The target is an RNA polymerase sigma-70 region 2 domain-containing protein from the Parcubacteria group.

Target sequence: MSSFDENNISERKLVREAAVNQTARQQLRKELLPYVVRATKEFMQSRDISKHRERELVEVGMASFNRIFNIYLKNSGDRDDEEGHFYAYYIWWMRQAIVAYLK

Starting nanobody, numbered sequentially along the chain: QVQLQESGGGTVQPGGSLKLSCSAAPERTYSIYSMGWFRQAPGQEREFVAGIYEAIGSTYYADSVKGRFTISRDNAMNAVYLQMNSVKAEDTAVYYCAANVNFGVLSRREDYAYWGQGTQVTVSS

The predicted pose of the binder on its target:
Amino acid sequence: MSSFDENNISERKLVREAAVNQTARQQLRKELLPYVVRATKEFMQSRDISKHRERELVEVGMASFNRIFNIYLKNSGDRDDEEGHFYAYYIWWMRQAIVAYLK
Amino acid sequence: QVQLQESGGGTVQPGGSLKLSCSAAPERTYSIYSMGWFRQAPGQEREFVAGIYEAIGSTYYADSVKGRFTISRDNAMNAVYLQMNSVKAEDTAVYYCAANVNFGVLSRREDYAYWGQGTQVTVSS
């Protein structure tokens, strides 16, 4: 069983810093990438999509990082001390974006 | 829109186990952001039990059930489960499955737009 600690203090701190600091934002994007890769692979396996398309779909999943991060900040507001998790939000959006891309 | 249906409720002894299931039928593929289990005892507000983010499987539990209950999912089946172990009399309630298709917090009842009809769990000697 894989356990994500989505209440990780360091992730929440990085999200807050990324709202106002471009270096932190680039670091958040970098740390997000493994989650996007894993979720893309799982999606491709569930849909029997050729492995050769992995890089293409990962790029689709990462393409709107800044826009989706800004939407997340607007939606989360002053609720960032609860169970809200940017990675969960991003992957949820990303899967829908990949479905739309493949239609 | 998401249609939800719970199953698995019943009577169980203190210290025993029971597994609840919830099937979801969303209109759009991958539209569900999170799912949760809530419960309501007579005369009480509906309270959060456990929740899961559908996309990454991360979970959160109410303190009263932490260590005893486990929420899990089957993404292929659009289903979530609540494994209830070491049950206590205080766990007696109607259990509701809930789903959210927007940004939300797992533990906030008001963030869930779709609800099942509920399934009764009774813990009795």

All structures and outcomes here are computational predictions, and none has been checked in the lab.

The first trial changes the nanobody at two sites, S58→A in CDR2 and D111→I in CDR3, and is predicted to impair binding. A58 settles against the target's F4, which serine only grazed. But isoleucine has no charge, so the salt bridge from position 111 to target R79 disappears, and binder S107 also loses its backbone hydrogen bond to target E83. The small hydrophobic gain probably cannot cover these polar losses.

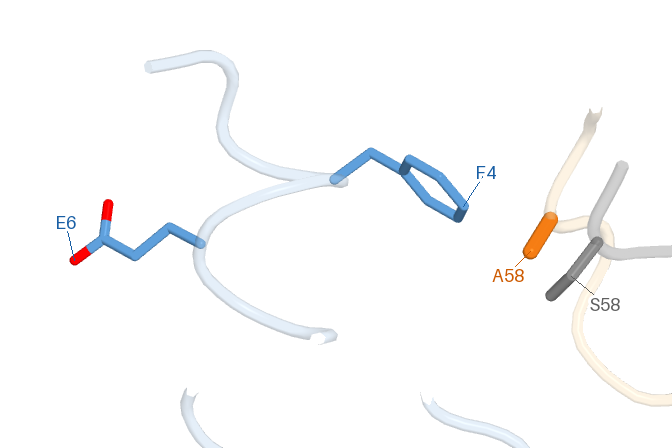
S58→A beside target F4 and E6, with the old side chain in gray, the new one in orange and target residues in blue. Here and below, any dashes link polar atoms that lie close in one sampled model; a bond that most other predictions lack is treated as absent in the text.

Pairing R28→G in CDR1 with I56→V in CDR2 is expected to give a weaker binder than the starting design. Glycine cannot make the hydrogen bond that arginine offered to target Q96. The shorter V56 keeps target A88 and I91 but trades F4 for Y35 and Y87 as the nanobody repositions. Either change could be responsible.

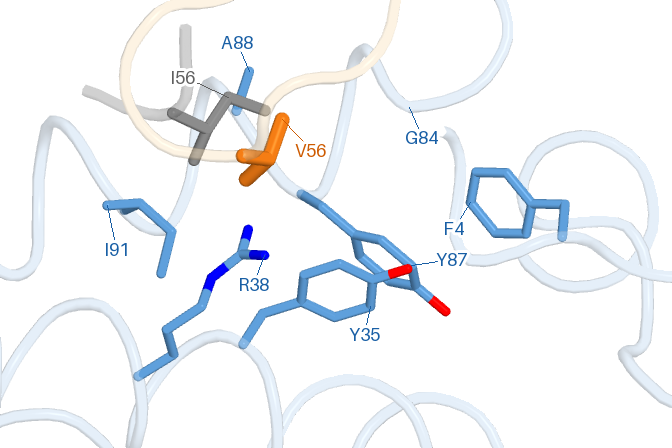
I56→V among target F4, Y35, Y87, A88 and I91.

Next come Y30→I in CDR1 and Y53→L in CDR2, together predicted to be deleterious. Y30 lay against target F43, R95 and V99, whereas isoleucine finds no lasting partner. Y53 hydrogen-bonded to the backbone of target E83 and touched H85 and A88; leucine keeps only A88. The aliphatic replacements seem to lack the tyrosines' reach, and neither can donate a side-chain hydrogen bond.

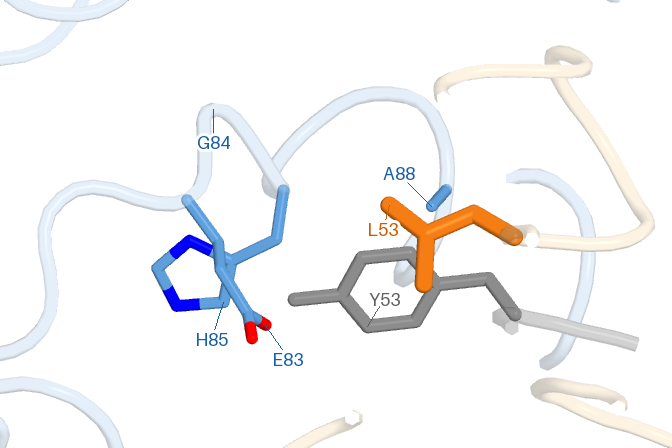
Y53→L with target E83, G84, H85 and A88.

Y30→F, combined with V101→T in CDR3, is expected to hurt. Phenylalanine lacks only tyrosine's hydroxyl, yet in the altered binding position it merely brushes target R47, R95 and Q96. Residue 101 sits at the fringe of target W92 both before and after. The loosened ring is the more visible loss, though the two changes cannot be separated.

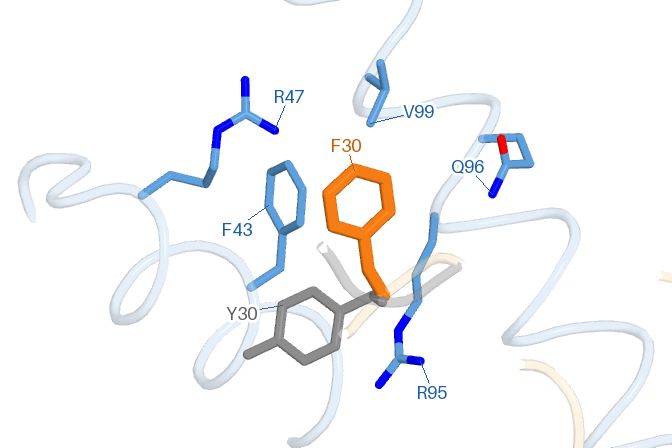
Y30→F near target F43, R47, R95 and Q96, with the old binder superimposed on the new pose.

On its own, A55→Y in CDR2 is predicted to weaken binding. The alanine nestles against target I91 and W92 while its backbone hydrogen-bonds to R95. Tyrosine still reaches I91 and bonds to R95, but it loses W92, as does the backbone of binder S31. The nanobody moves, which suggests that this spot against the helix has little room for a ring.

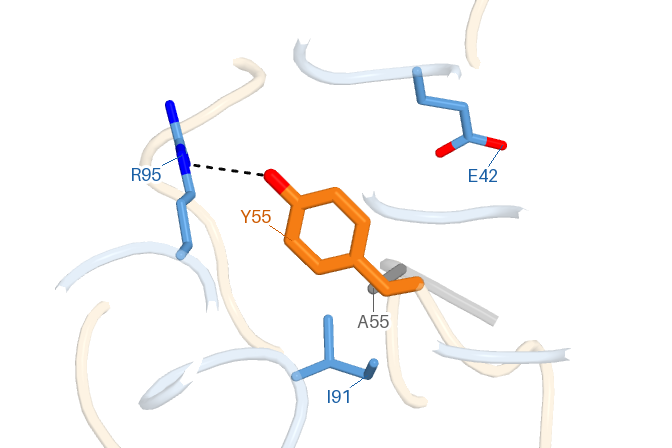
A55→Y near target E42, I91 and R95, with the old binder superimposed on the new pose.

The next trial makes Y30→D and, in CDR3, G104→N, and is predicted to be strongly deleterious. No reliable binding arrangement emerges, so only the old contacts offer clues. Aspartate puts a short, charged group where a ring covered target F43 and V99. G104 hardly touched target R79, but its loop may depend on glycine's flexibility.

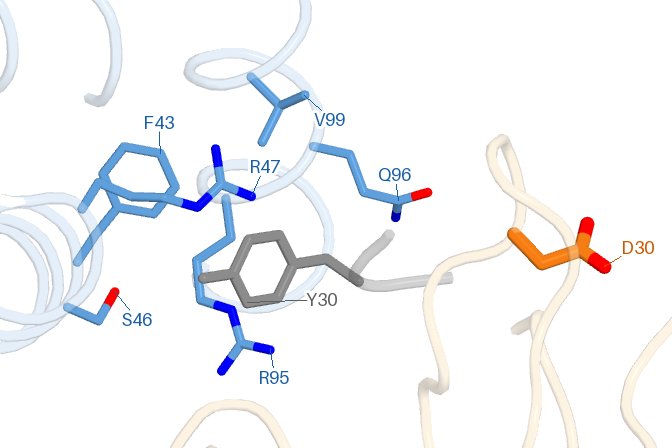
Y30→D near target F43, R95 and V99, with the variant placed on the earlier design's pose.

R108→I in CDR3 is expected to hurt badly, leaving the nanobody without a dependable placement. R108 sits close to another positive charge, target R79, so removing it might have relieved a repulsion. The contacts do not explain this result. Perhaps the arginine supports its own loop or suits the acidic target residues nearby.

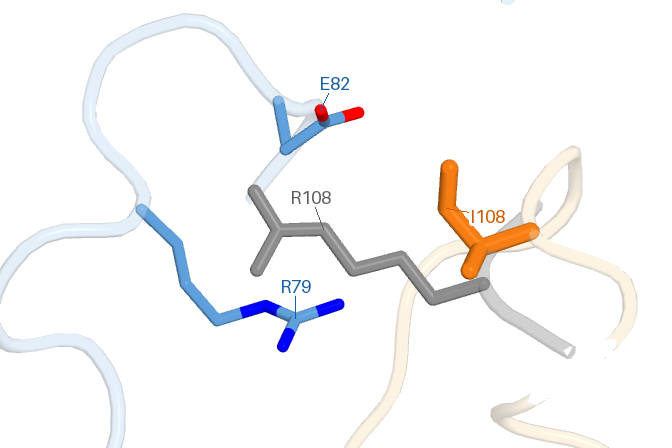
R108→I beside target R79 and E82.

With Y33→E in CDR1, binding is predicted to be severely impaired, and the complex can no longer be modelled with confidence. Y33 rests against two aromatic residues of the target, Y89 and W92. Glutamate offers them much less nonpolar surface and brings a charge that is probably costly to bury.

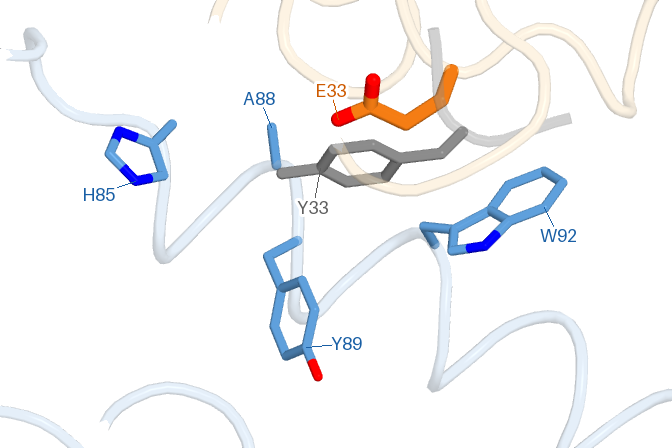
Y33→E facing target H85, A88, Y89 and W92.

Y33→K tries the opposite charge and is expected to be a weaker binder too. Lysine holds on to target W92 but loses Y89, and in the adjusted complex binder Y30 comes away from target F43 and R95. Lysine's longer hydrocarbon stem and positive tip may suit a tryptophan better than glutamate does, which would account for the milder penalty.

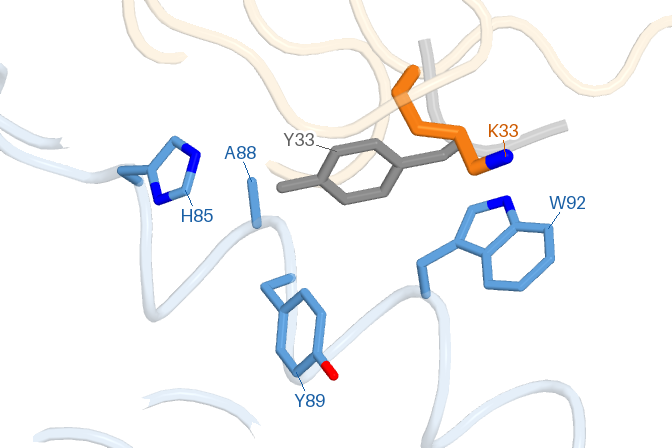
Y33→K facing target H85, A88, Y89 and W92.

Together, A55→T and the CDR3 change S107→G are predicted to impair binding. Threonine fits reasonably, keeping target I91 and W92 and swapping the hydrogen bond to R95 for one to the backbone of A88. S107, however, held target E83 through both its side chain and its backbone, and glycine keeps neither bond. That is the likelier cost, though the trial does not isolate it.

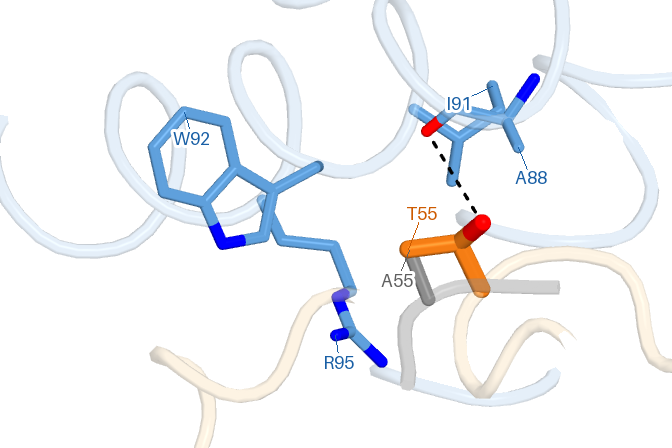
A55→T with target A88, I91, W92 and R95.

Y30→N, made alone, is expected to hurt. Where tyrosine spanned target F43, R95 and V99, asparagine just skims R95. Binder A55 and I56 also lose touch with target W92 and F4, respectively. A small polar group appears unable to replace the ring's broad surface.

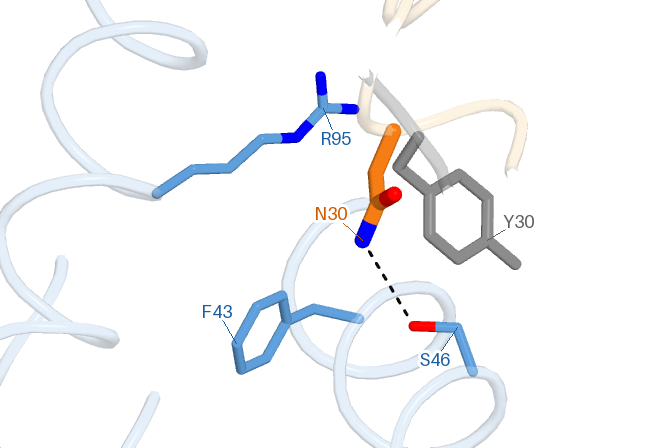
Y30→N near target F43, S46 and R95, with the old binder superimposed on the new pose.

D111→G is predicted to make a much weaker binder, with no trustworthy model of the complex. It removes the salt bridge to target R79, but so did isoleucine in the first trial, at less cost. The added flexibility of glycine may unsettle CDR3 as well, although the accompanying S58→A clouds that comparison.

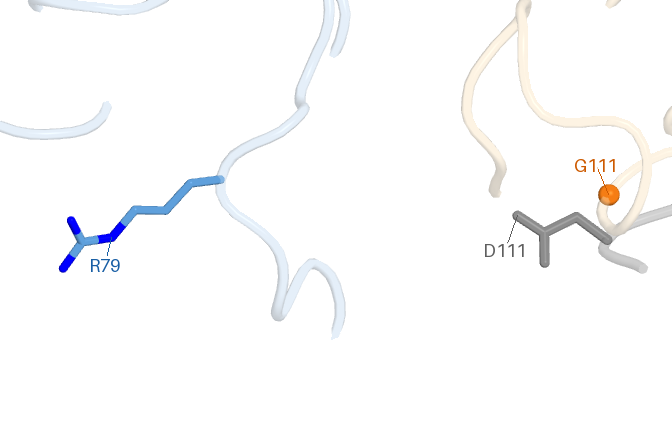
D111→G opposite target R79.

Y30→F and I56→V now appear together, and the pair is predicted to be highly deleterious. No convincing docking remains. Each change only trims a side chain, taking a hydroxyl from the ring beside target R95 and a carbon from the residue beside target F4, A88 and I91. Both did less harm with other partners, so loosening these two loops at once may compound the damage.

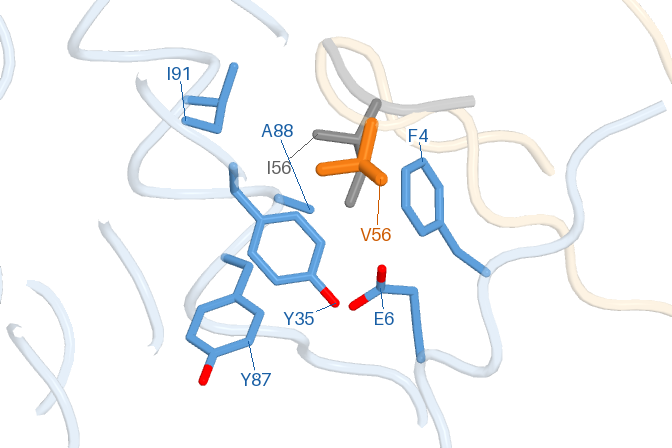
I56→V near target F4, Y35, A88 and I91, with the variant placed on the earlier design's pose.

The single change Y53→T is expected to weaken binding greatly, and the nanobody's position becomes uncertain. Threonine has a hydroxyl, but it is probably too short to reach the backbone of target E83 or to cover H85 and A88. Along with the leucine trial, this suggests that position 53 needs a long side chain with a broad face.

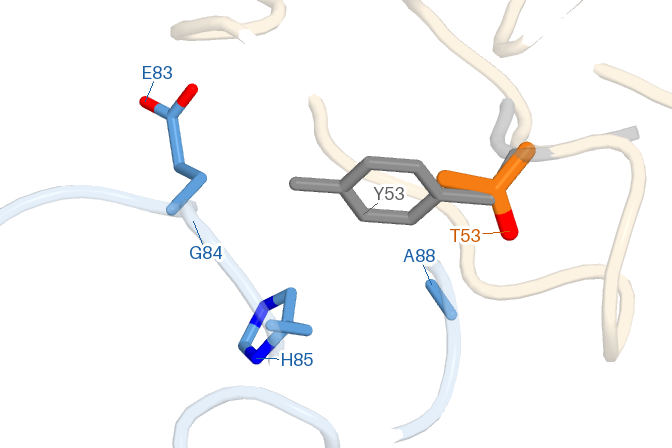
Y53→T near target E83, G84, H85 and A88, with the variant placed on the earlier design's pose.

In CDR1, S31→P is predicted to impair binding. The backbone of S31 hydrogen-bonds to target W92, while proline makes no stable contact. Neighboring binder Y30 also leaves target F43 and R95 as the nanobody resettles. Proline's rigid ring plausibly bends the loop away from the surface.

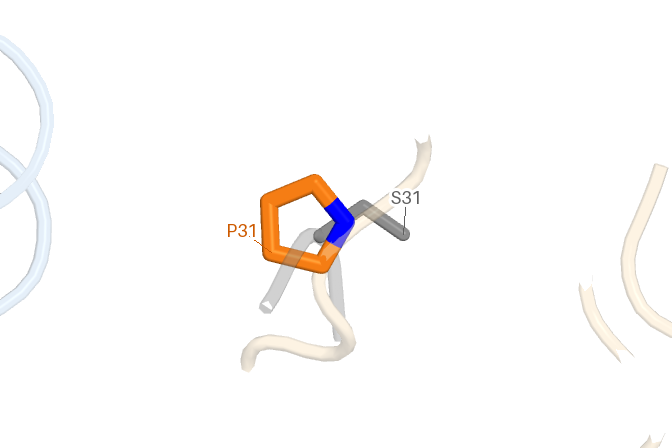
S31→P, with the old binder superimposed on the new pose and no target residue near enough to draw.

Combining Y33→W with V101→N is expected to hurt severely, and it yields no credible bound arrangement. Tryptophan is aromatic but may be too bulky for tyrosine's place against target Y89 and W92. Asparagine, meanwhile, adds polarity at the edge of the same W92. The effect cannot be assigned to either alone.

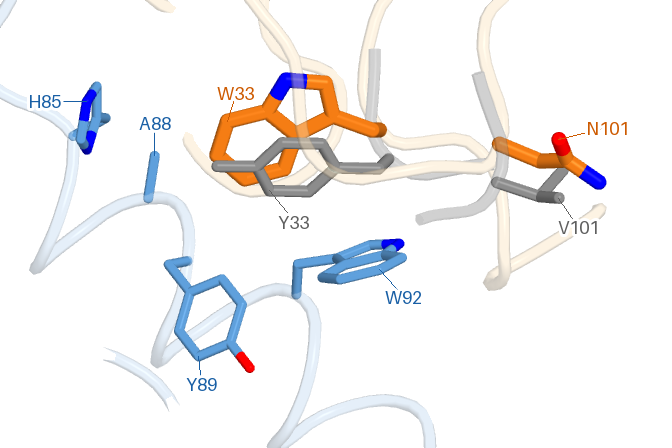
Y33→W and V101→N around target H85, A88, Y89 and W92.

F103→V in CDR3 is predicted to improve binding. Phenylalanine reached across target Y72, N75, S76 and Y89, whereas valine tucks against Y89 and W92. The nanobody reseats itself: its Y33 gains contact with target A88 and a hydrogen bond to the backbone of Y89, and its Y53 switches from the backbone of target E83 to E82. Binder S31 and A55 give up target W92.

Similar rearrangements accompanied unfavorable changes, so the movement alone is an unlikely explanation. More probably, the compact valine fits the aromatic patch while leaving both tyrosines in place to engage. This becomes the best design so far, and F103→V is carried forward.

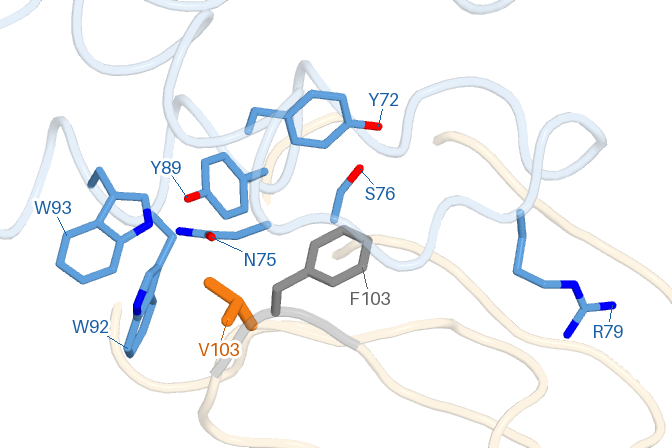
F103→V among target Y72, N75, S76, Y89 and W92.

On that background, Y60→F in CDR2 and V105→R in CDR3 are together predicted to be beneficial. F60 loses tyrosine's hydrogen bond to target D81 but still lies against D81 and E82. V105 made only glancing contact with the target's acidic loop, while arginine forms salt bridges with D80 and E82 and rests along E82 and H85. Charge pairing is the likely source of the gain, although neither change is tried alone. Both are kept in the best design so far.

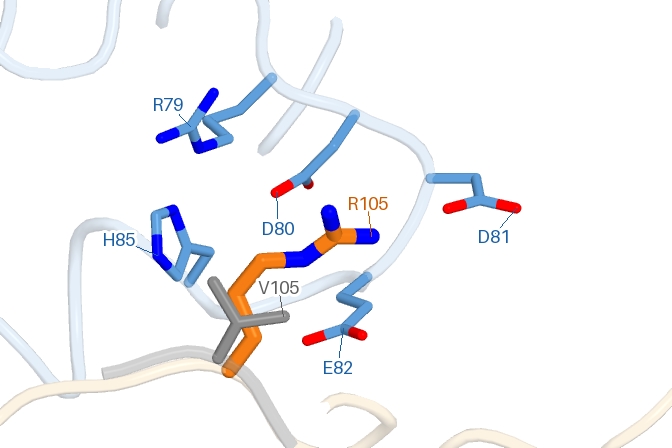
V105→R beside target R79, D80, D81, E82 and H85.

Added to this design, I56→L is expected to give a far weaker binder. Isoleucine now contacts target Y35, G84, Y87 and A88, and leucine retains only the two tyrosines. Farther away, binder F60 loses target D81, and binder R105 loses its salt bridge to target E82. The two side chains are the same size, so isoleucine's branch near the backbone probably matters for filling this site. The change is dropped.

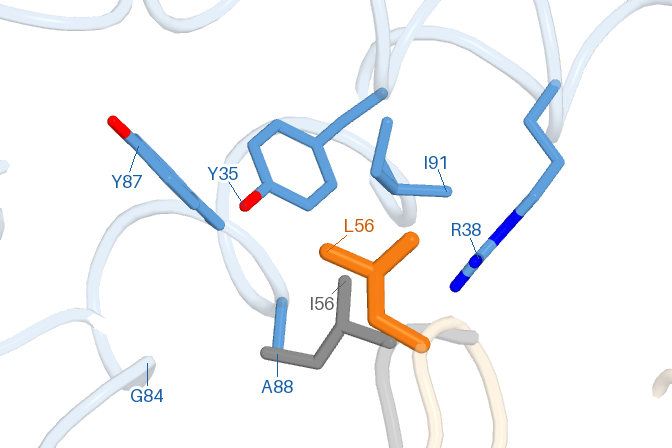
I56→L among target Y35, G84, Y87 and A88.

The best design overall carries Y60→F, F103→V and V105→R. It has a confidently modelled interface and is predicted to bind far better than the starting nanobody.

Final sequence: QVQLQESGGGTVQPGGSLKLSCSAAPERTYSIYSMGWFRQAPGQEREFVAGIYEAIGSTFYADSVKGRFTISRDNAMNAVYLQMNSVKAEDTAVYYCAANVNVGRLSRREDYAYWGQGTQVTVSS

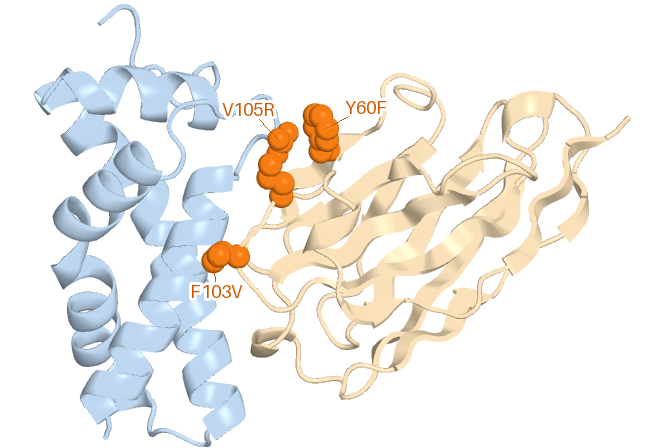
The final complex, with the target in pale blue, the binder in pale orange and the side chains that differ from the start as orange spheres.

Against this target, the predictions favor a binder that grips two neighboring surfaces. One is the helical face containing A88, Y89, I91, W92 and W93, which suits closely fitted nonpolar and aromatic side chains: on the binder, tyrosine at 33, a small residue at 55, isoleucine at 56 and valine at 103. The other is the target's acidic loop from D80 to E83, which suits arginine at binder position 105, a ring at 60, and hydrogen bonds to target E82 from binder Y53, S107 and the backbone of L106.

The predictions argue against a charge at binder position 33, a shorter side chain at 53, a ring at 55, leucine at 56 and proline at 31. They also favor keeping binder Y30, R108 and D111, though those were varied only before the nanobody reseated. Even a substitution that looks conservative can be costly here, so shape deserves as much attention as chemical class.